# Fitting a nanobody to a Panacea domain

How does a binder cover exposed aromatic rings while also satisfying the acids and bases around them? That is the problem posed by this site on an antitoxin SocA-like Panacea domain-containing protein from unclassified Betaproteobacteria. Every structure and binding outcome here comes from prediction, not measurement.

Target sequence: MPSHFEFEPEKALAVAAYLADRTGETMYTILKMIYVVDRLHLERYGRPVTGDDFIAMEQGACPSKIYDSMKALRGEHKKNWLPESERFLKVDPETFDVDVFDMPSLDVLSESDIECLDAVISALKRKGRWHIRRLAHDSAWKATDRNKPMDLITIAESLNDGAMVAKHLQERFQ

Starting nanobody: QVQLQESGGGLVQPGGSLRLSCAASGTSIEFEIMGWYRQAPGKERELVASIVSRDEIQYAESVEGRFTISRDNVKNTLYLQMNSLKPEDTAMYYCRDVDYRSWGQGTQVTVSS

Residues are numbered sequentially along each chain, not by an antibody scheme. At the start, the binder's CDR1 loop rests Ile33 on target Tyr28 and Phe96, CDR2 meets target Glu58, Gln59 and Tyr67, and CDR3 pairs Asp99 with target Arg133. The framework holds target Glu94. All mutations are in the binder, and each variant is built from and compared with the running best.

## Glu32→Asp + Ile33→Leu

In CDR1, Glu32 forms a salt bridge with target Arg133, while Ile33 lies against target Tyr28 and Phe96. The pair of mutations appears strongly beneficial to predicted binding, and both are carried forward.

Asp32 keeps the bridge with a shorter side chain. Leu33 keeps both rings and adds target Thr26, while binder Phe31 and Ser53 gain contact with target Gln59. The loop probably seats more snugly, though neither mutation can be credited alone.

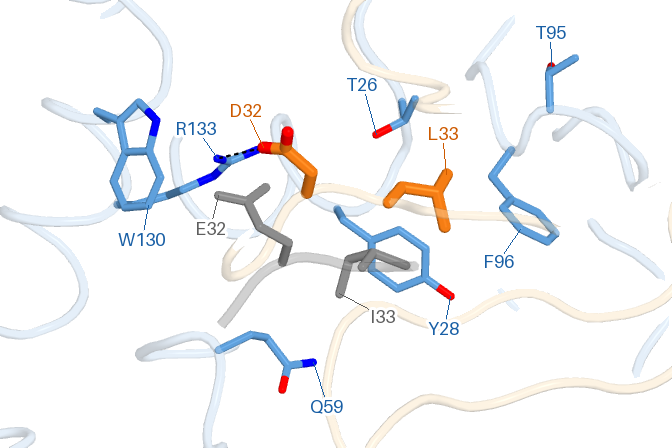
Glu32→Asp and Ile33→Leu, with old side chains gray, new ones orange, and target residues including Thr26, Tyr28, Phe96 and Arg133 blue. Throughout, dashed lines are the polar contacts of just the one model drawn; only those that persist from model to model count as bonds in the text.

## Asp32→Asn + Ser50→Gln + Val52→Phe

Asp32 pairs with target Arg133. In CDR2, Ser50 touches target Phe96, and Val52 meets target Tyr28 and Gln59. Following these mutations, the modelled complex is much less stable.

No reliable pose emerges. Removing a charge while enlarging two contact residues could both weaken attraction and crowd the interface.

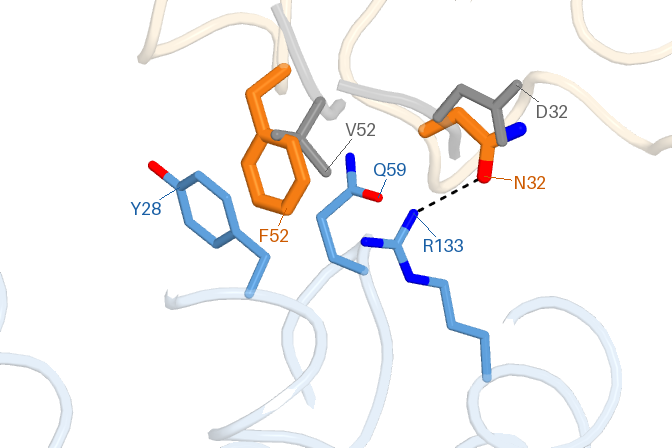
Val52→Phe and Asp32→Asn beside target Tyr28, Gln59 and Arg133.

## Ser28→Arg + Phe31→Val + Tyr100→Trp

In CDR1, Ser28 touches target Trp130, and Phe31 spans target Glu58, Gln59 and His137. CDR3's Tyr100 grazes target Arg129. With all three replaced, binding drops sharply, per the model.

Val31 and Trp100 now lie against target Trp130, which Arg28 only brushes, and binder Ser53 loses target Gln59. Valine may be too small to cover the ring's former patch.

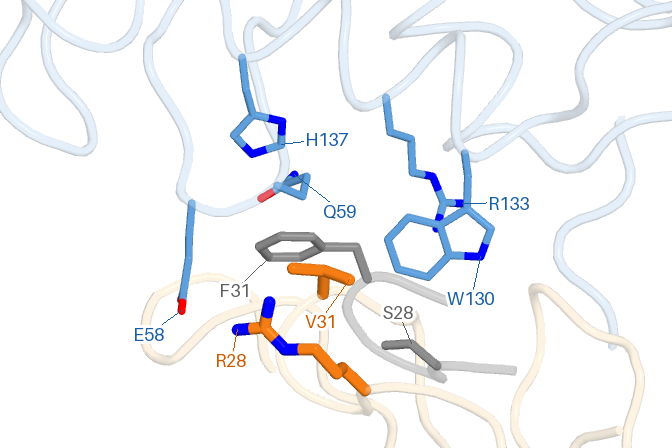
Phe31→Val and Ser28→Arg with target Glu58, Gln59, Trp130 and His137.

## Glu30→Arg

Glu30, in CDR1, leans on target Trp130. Reversing its charge appears highly detrimental to predicted binding.

Arg30 finds no lasting partner. Binder Phe31 leaves target Glu58 and Gln59 for Trp130, and binder Leu33 loses target Thr26. One mutation seems to disturb the seating of its whole loop.

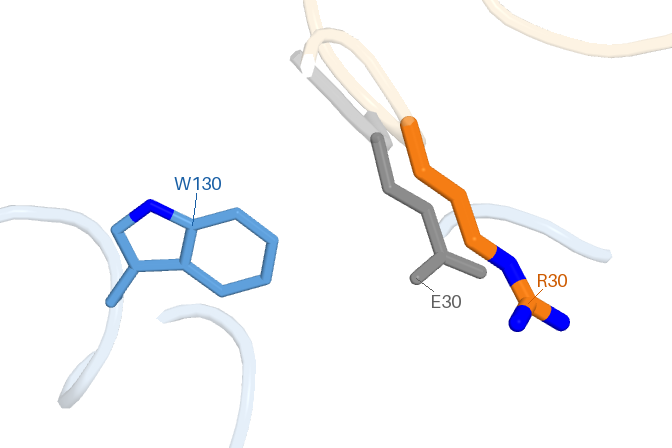
Glu30→Arg next to target Trp130.

## Glu30→Tyr + Ser53→Arg + Tyr100→Trp

Glu30 contacts target Trp130, and Tyr100 skims target Arg129. CDR2's Ser53 nestles against target Glu58 and hydrogen-bonds to target Gln59. After these substitutions, the complex is predicted to be far less stable.

The binder's placement becomes uncertain. Every replacement adds bulk, and arginine may be especially hard to fit into a serine's space.

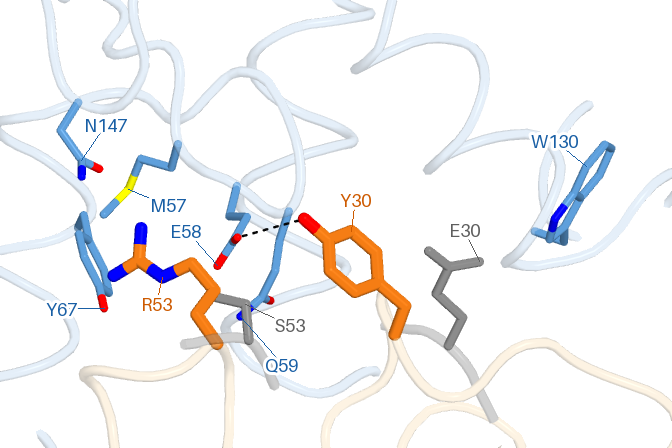
Ser53→Arg and Glu30→Tyr near target Glu58, Gln59 and Trp130.

## Leu33→Gln + Val52→Thr + Arg96→Lys

Leu33 covers target Thr26, Tyr28 and Phe96, Val52 meets target Tyr28 and Gln59, and CDR3's Arg96 just reaches target Thr95. When this trio is tried, computed binding falls steeply.

There is no trustworthy pose to inspect. Two hydrophobic neighbours of target Tyr28 become polar, which plausibly makes them costlier to remove from water.

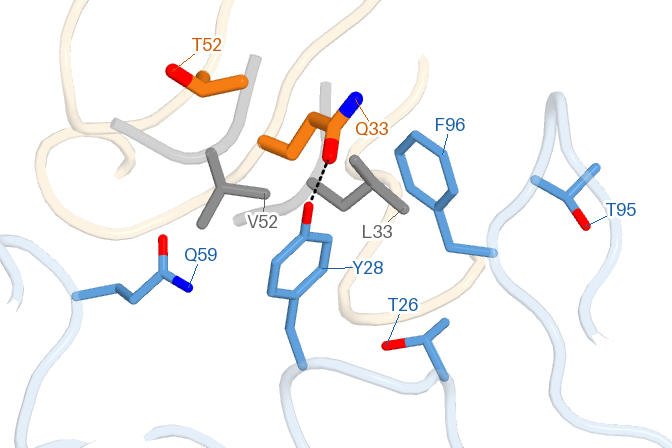
Leu33→Gln and Val52→Thr with target Thr26, Tyr28, Gln59 and Phe96.

## Ser28→Val + Gln58→Lys + Tyr100→Leu

Ser28 sits against target Trp130. CDR2's Gln58 lightly contacts target Tyr28, Arg74, Glu76 and Phe96, as Tyr100 does target Arg129. The combination appears very damaging to modelled binding.

Val28 has no steady partner, Lys58 hydrogen-bonds to the backbone of target Pro93, and Leu100 lies across target Arg129, Trp130 and Arg133. New salt bridges form elsewhere, but binder Phe31 loses target Glu58, Gln59 and His137. The gains apparently fail to repay that loss.

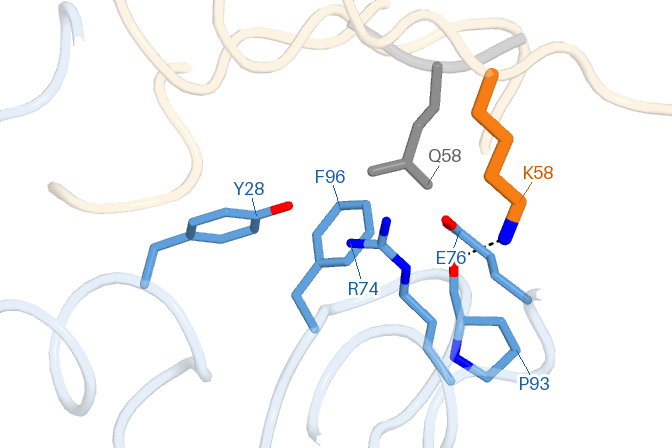
Gln58→Lys among target Arg74, Glu76, Pro93 and Phe96.

## Leu33→Ala + Gln58→Asp + Val98→Ile

Leu33 spans target Thr26, Tyr28 and Phe96, Gln58 brushes target Arg74 and Glu76 among others, and CDR3's Val98 rests on target Thr95. Following these mutations, the predicted complex is much less stable.

Ile98 reaches target Phe96, but Ala33 retains only target Tyr28. Asp58 bridges to target Arg74 while approaching the like-charged Glu76. Lost packing and repulsion may both contribute.

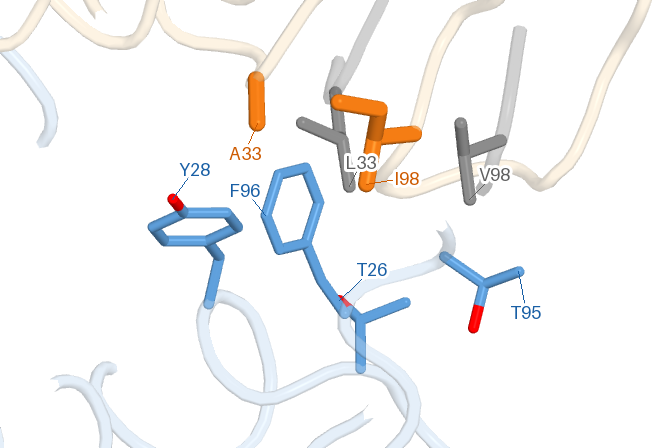
Leu33→Ala and Val98→Ile beside target Thr26, Tyr28, Thr95 and Phe96.

## Glu30→Arg + Phe31→Leu + Asp99→Phe

Glu30 touches target Trp130, and Phe31 covers target Glu58, Gln59 and His137. Asp99 bridges to target Arg133 and makes a backbone hydrogen bond to target Arg129. With this set in place, binding drops, according to the model.

Arg30 pairs with target Glu58, Leu31 contacts target Glu58 and Arg133, and Phe99 lies on target Arg129, Trp130 and Arg133. These contacts probably do not make up for losing Asp99's bridge and binder Ser53's bond to target Gln59.

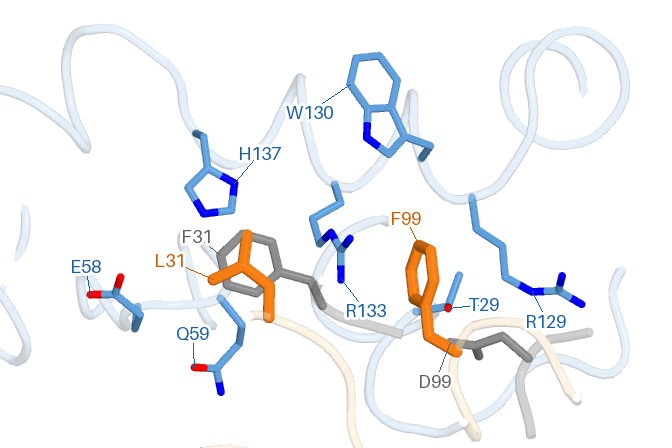
Phe31→Leu and Asp99→Phe with target Glu58, Arg129, Trp130 and Arg133.

## Ser53→Gln

Ser53 fits against target Glu58 and Gln59, hydrogen-bonding to the latter. Glutamine here appears severely detrimental to predicted binding.

This mutation alone leaves the binder without a dependable pose. Since glutamine can also make hydrogen bonds, size is a likelier problem than polarity.

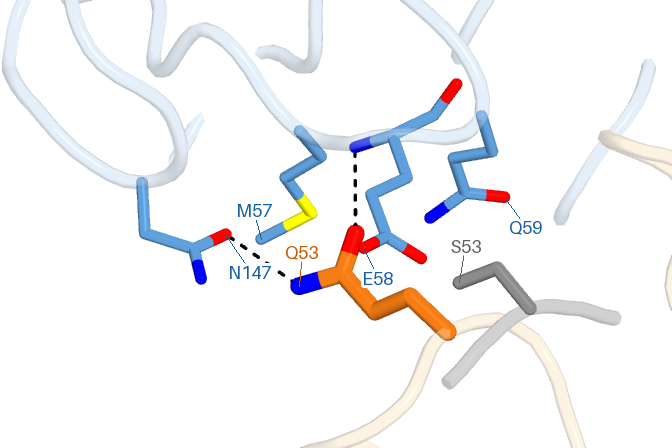
Ser53→Gln near target Met57, Glu58, Gln59 and Asn147.

## Phe31→Leu + Ser53→Met + Asp99→Pro

Phe31 and Ser53 share target Glu58 and Gln59, while Asp99 holds target Arg129 and Arg133. Once all three are changed, the computed complex is far less stable.

No convincing arrangement is found. Methionine may crowd position 53, and proline removes both a charge and a backbone hydrogen-bond donor, so several causes are possible.

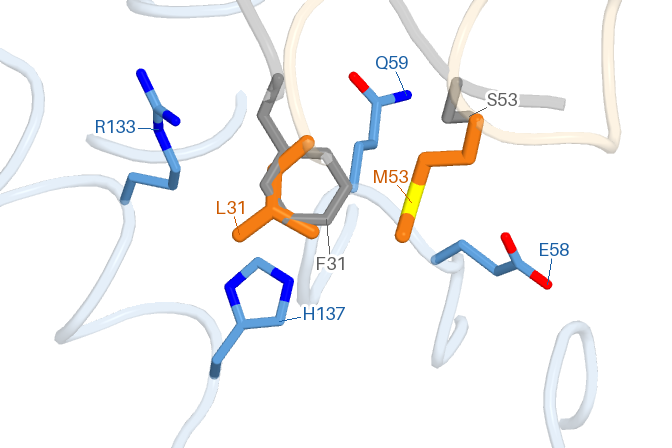
Phe31→Leu and Ser53→Met beside target Glu58, Gln59, Arg133 and His137.

## Asp99→Glu

Asp99 engages target Arg129 and Arg133 and lies near the acidic target Glu25. When it is lengthened by one methylene, modelled binding drops a long way.

Glu99 keeps the backbone bond, packing and salt bridge, and is no longer close to target Glu25. The contacts do not explain the loss.

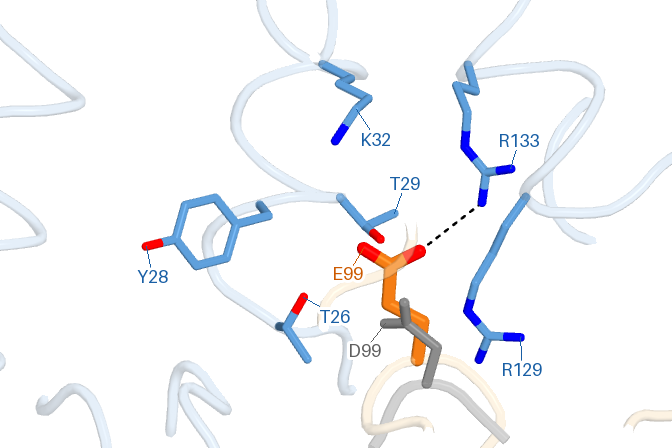
Asp99→Glu with target Lys32, Arg129 and Arg133.

## Asp99→Ala

Alanine removes the carboxylate that Asp99 presents to target Arg133. This appears strongly detrimental to computed binding.

The backbone bond to target Arg129 survives, but the salt bridge goes. Binder Leu33, Ser53 and Glu56 also lose some packing, suggesting that aspartate helps position the other loops. Given the glutamate result, its length probably matters along with its charge.

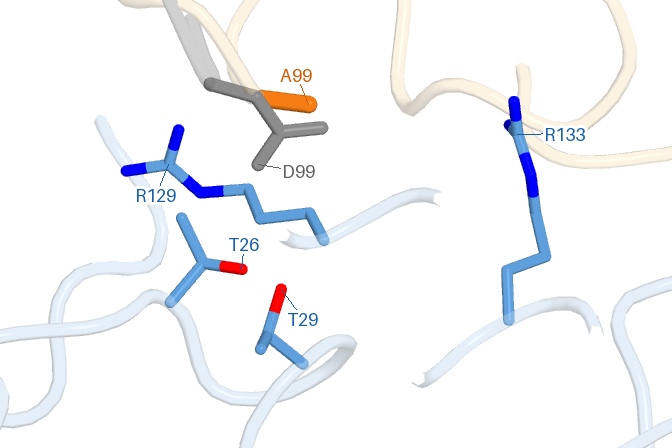
Asp99→Ala near target Thr26, Thr29, Arg129 and Arg133.

## Val52→Asp + Glu56→Asp + Gln58→Asn

In CDR2, Val52 contacts target Tyr28 and Gln59. Glu56 hydrogen-bonds to target Tyr28 and Tyr67 and bridges to target Arg74, which Gln58 brushes. Following these mutations, the complex is expected to be much less stable.

The pose is too uncertain to read. Burying a carboxylate in valine's hydrophobic position is a plausible cause, though it is not tested alone.

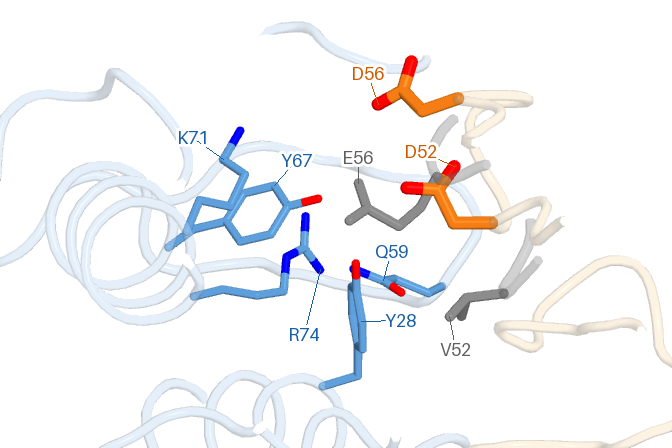
Glu56→Asp and Val52→Asp among target Tyr28, Gln59, Tyr67 and Arg74.

## Val52→Ile + Arg54→Val + Gln58→Asn

Val52 meets target Tyr28 and Gln59, its CDR2 neighbour Arg54 makes a backbone hydrogen bond to target Glu58, and Gln58 skims the surface around target Arg74. With these three tried together, predicted binding falls sharply.

Ile52 keeps valine's partners, but Val54 only grazes target Glu58, as Asn58 does target Glu76. Binder Phe31 also loses target Glu58 and Gln59, so a looser hold on that target loop may be responsible.

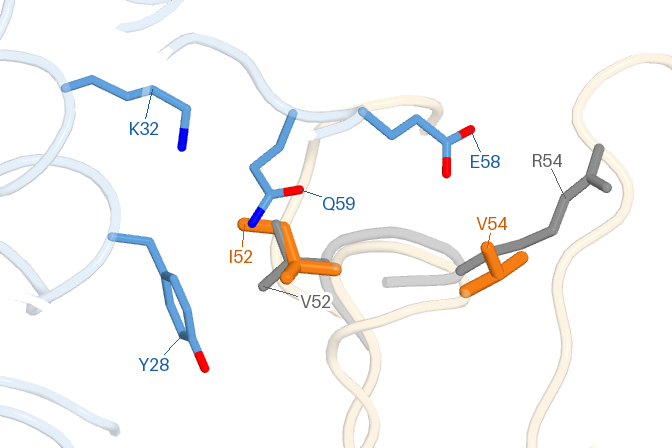
Val52→Ile and Arg54→Val with target Tyr28, Glu58 and Gln59.

## Tyr100→Leu

Tyr100 makes only glancing contact with target Arg129. On its own, leucine appears beneficial to predicted binding, and it joins the running best.

Leu100 touches the same arginine just as lightly, so the contacts leave the gain unexplained. This mutation earlier accompanied Ser28→Val + Gln58→Lys, showing how a poor combination can hide a useful change.

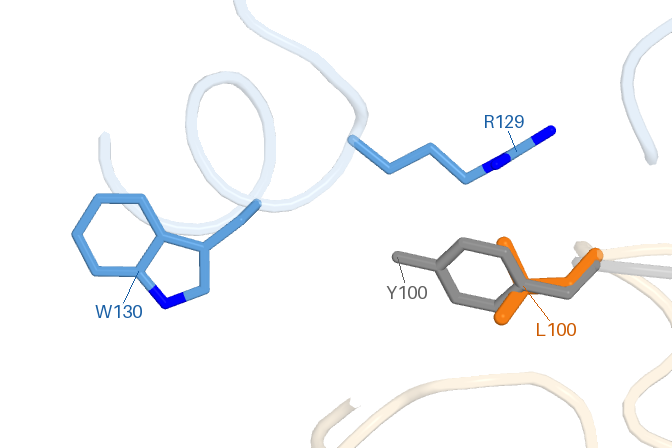
Tyr100→Leu beside target Arg129 and Trp130.

## Asp55→Glu + Val98→Ile

CDR2's Asp55 hydrogen-bonds to target Asn147 near the like-charged target Glu58, and Val98 rests on target Thr95. Following both mutations, the modelled complex is about equally stable, so the running best is unchanged.

Glu55 retains both the bond and the acidic neighbour. Ile98 adds target Phe96, while binder Glu56 loses its bridge to target Arg74. These effects may cancel.

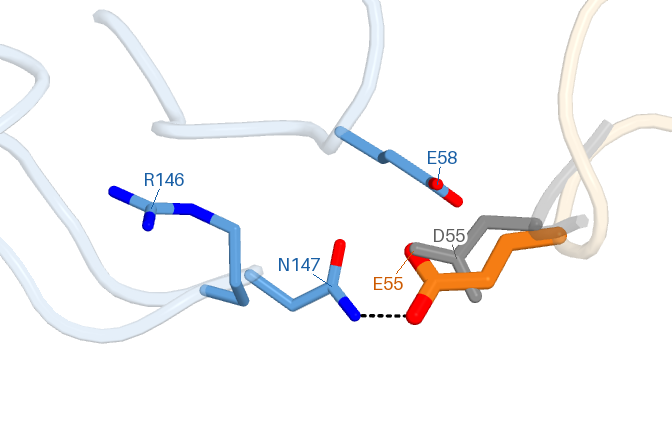
Asp55→Glu near target Glu58, Arg146 and Asn147.

## Glu56→Asp + Gln58→Thr + Val98→Ile

Glu56 bonds to target Tyr28, Tyr67 and Arg74. Gln58 brushes target Arg74, Glu76 and Phe96, and Val98 touches target Thr95. With this set, binding rises, per the model, and all three mutations are kept.

Asp56 retains both tyrosines, adds a hydrogen bond to target Gln59 and moves its salt bridge to target Lys71. Thr58 stays peripheral, and Ile98 covers target Thr95 and Phe96. The richer polar network and extra packing probably outweigh a lost backbone bond from binder Phe31 to target Arg133, though the individual contributions are unknown.

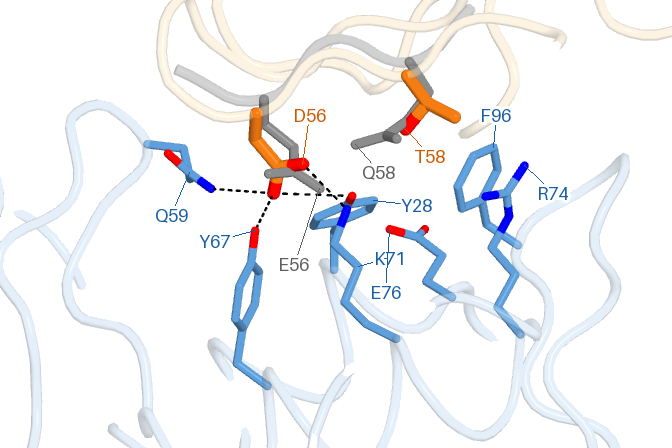
Glu56→Asp and Gln58→Thr among target Tyr28, Gln59, Tyr67, Lys71 and Arg74.

## The resulting nanobody

The best design overall carries Glu32→Asp + Ile33→Leu + Glu56→Asp + Gln58→Thr + Val98→Ile + Tyr100→Leu. Its interface is confidently modelled, and its predicted binding is far better than the starting nanobody's.

Final sequence: QVQLQESGGGLVQPGGSLRLSCAASGTSIEFDLMGWYRQAPGKERELVASIVSRDDITYAESVEGRFTISRDNVKNTLYLQMNSLKPEDTAMYYCRDIDLRSWGQGTQVTVSS

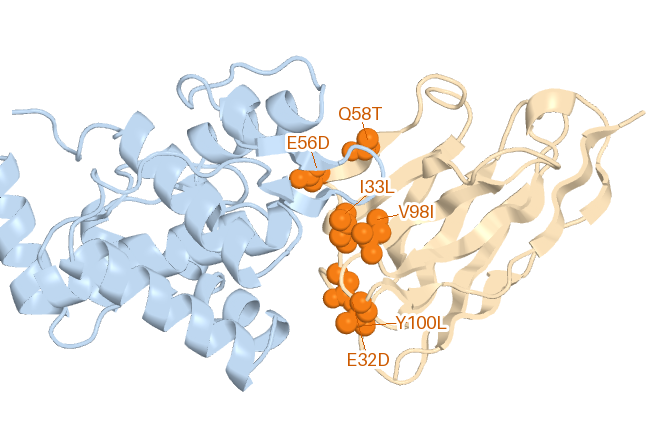
The final complex, with the target pale blue, the binder pale orange and side chains that differ from the start as orange spheres.

## What this target wants from a binder

The predictions favor hydrophobic cover for the target's rings: binder Leu33 across Tyr28 and Phe96, binder Val52 against Tyr28, and binder Ile98 against Phe96. They also favor keeping the binder's Phe31 ring on target Glu58, Gln59 and His137.

Around that core, they favor short polar side chains. Binder Asp32 and Asp99 pair with target Arg133, binder Ser53 bonds to target Gln59, and binder Asp56 links target Tyr28, Gln59, Tyr67 and Lys71. At the binder's edge, leucine is preferred to tyrosine at position 100. Framework Tyr37 and Leu47 hold target Glu94, and binder Arg101 pairs with target Asp97, though no variant tests these three.

The clearest things to avoid come from single mutations: arginine at 30, glutamine at 53, and either glutamate or alanine at 99. Combined mutations suggest, less firmly, avoiding smaller residues at 31, small or polar ones at 33, polar or bulky ones at 52, and other long side chains at 53. Overall, the predictions favor modest adjustments of length and shape that keep all three loops seated.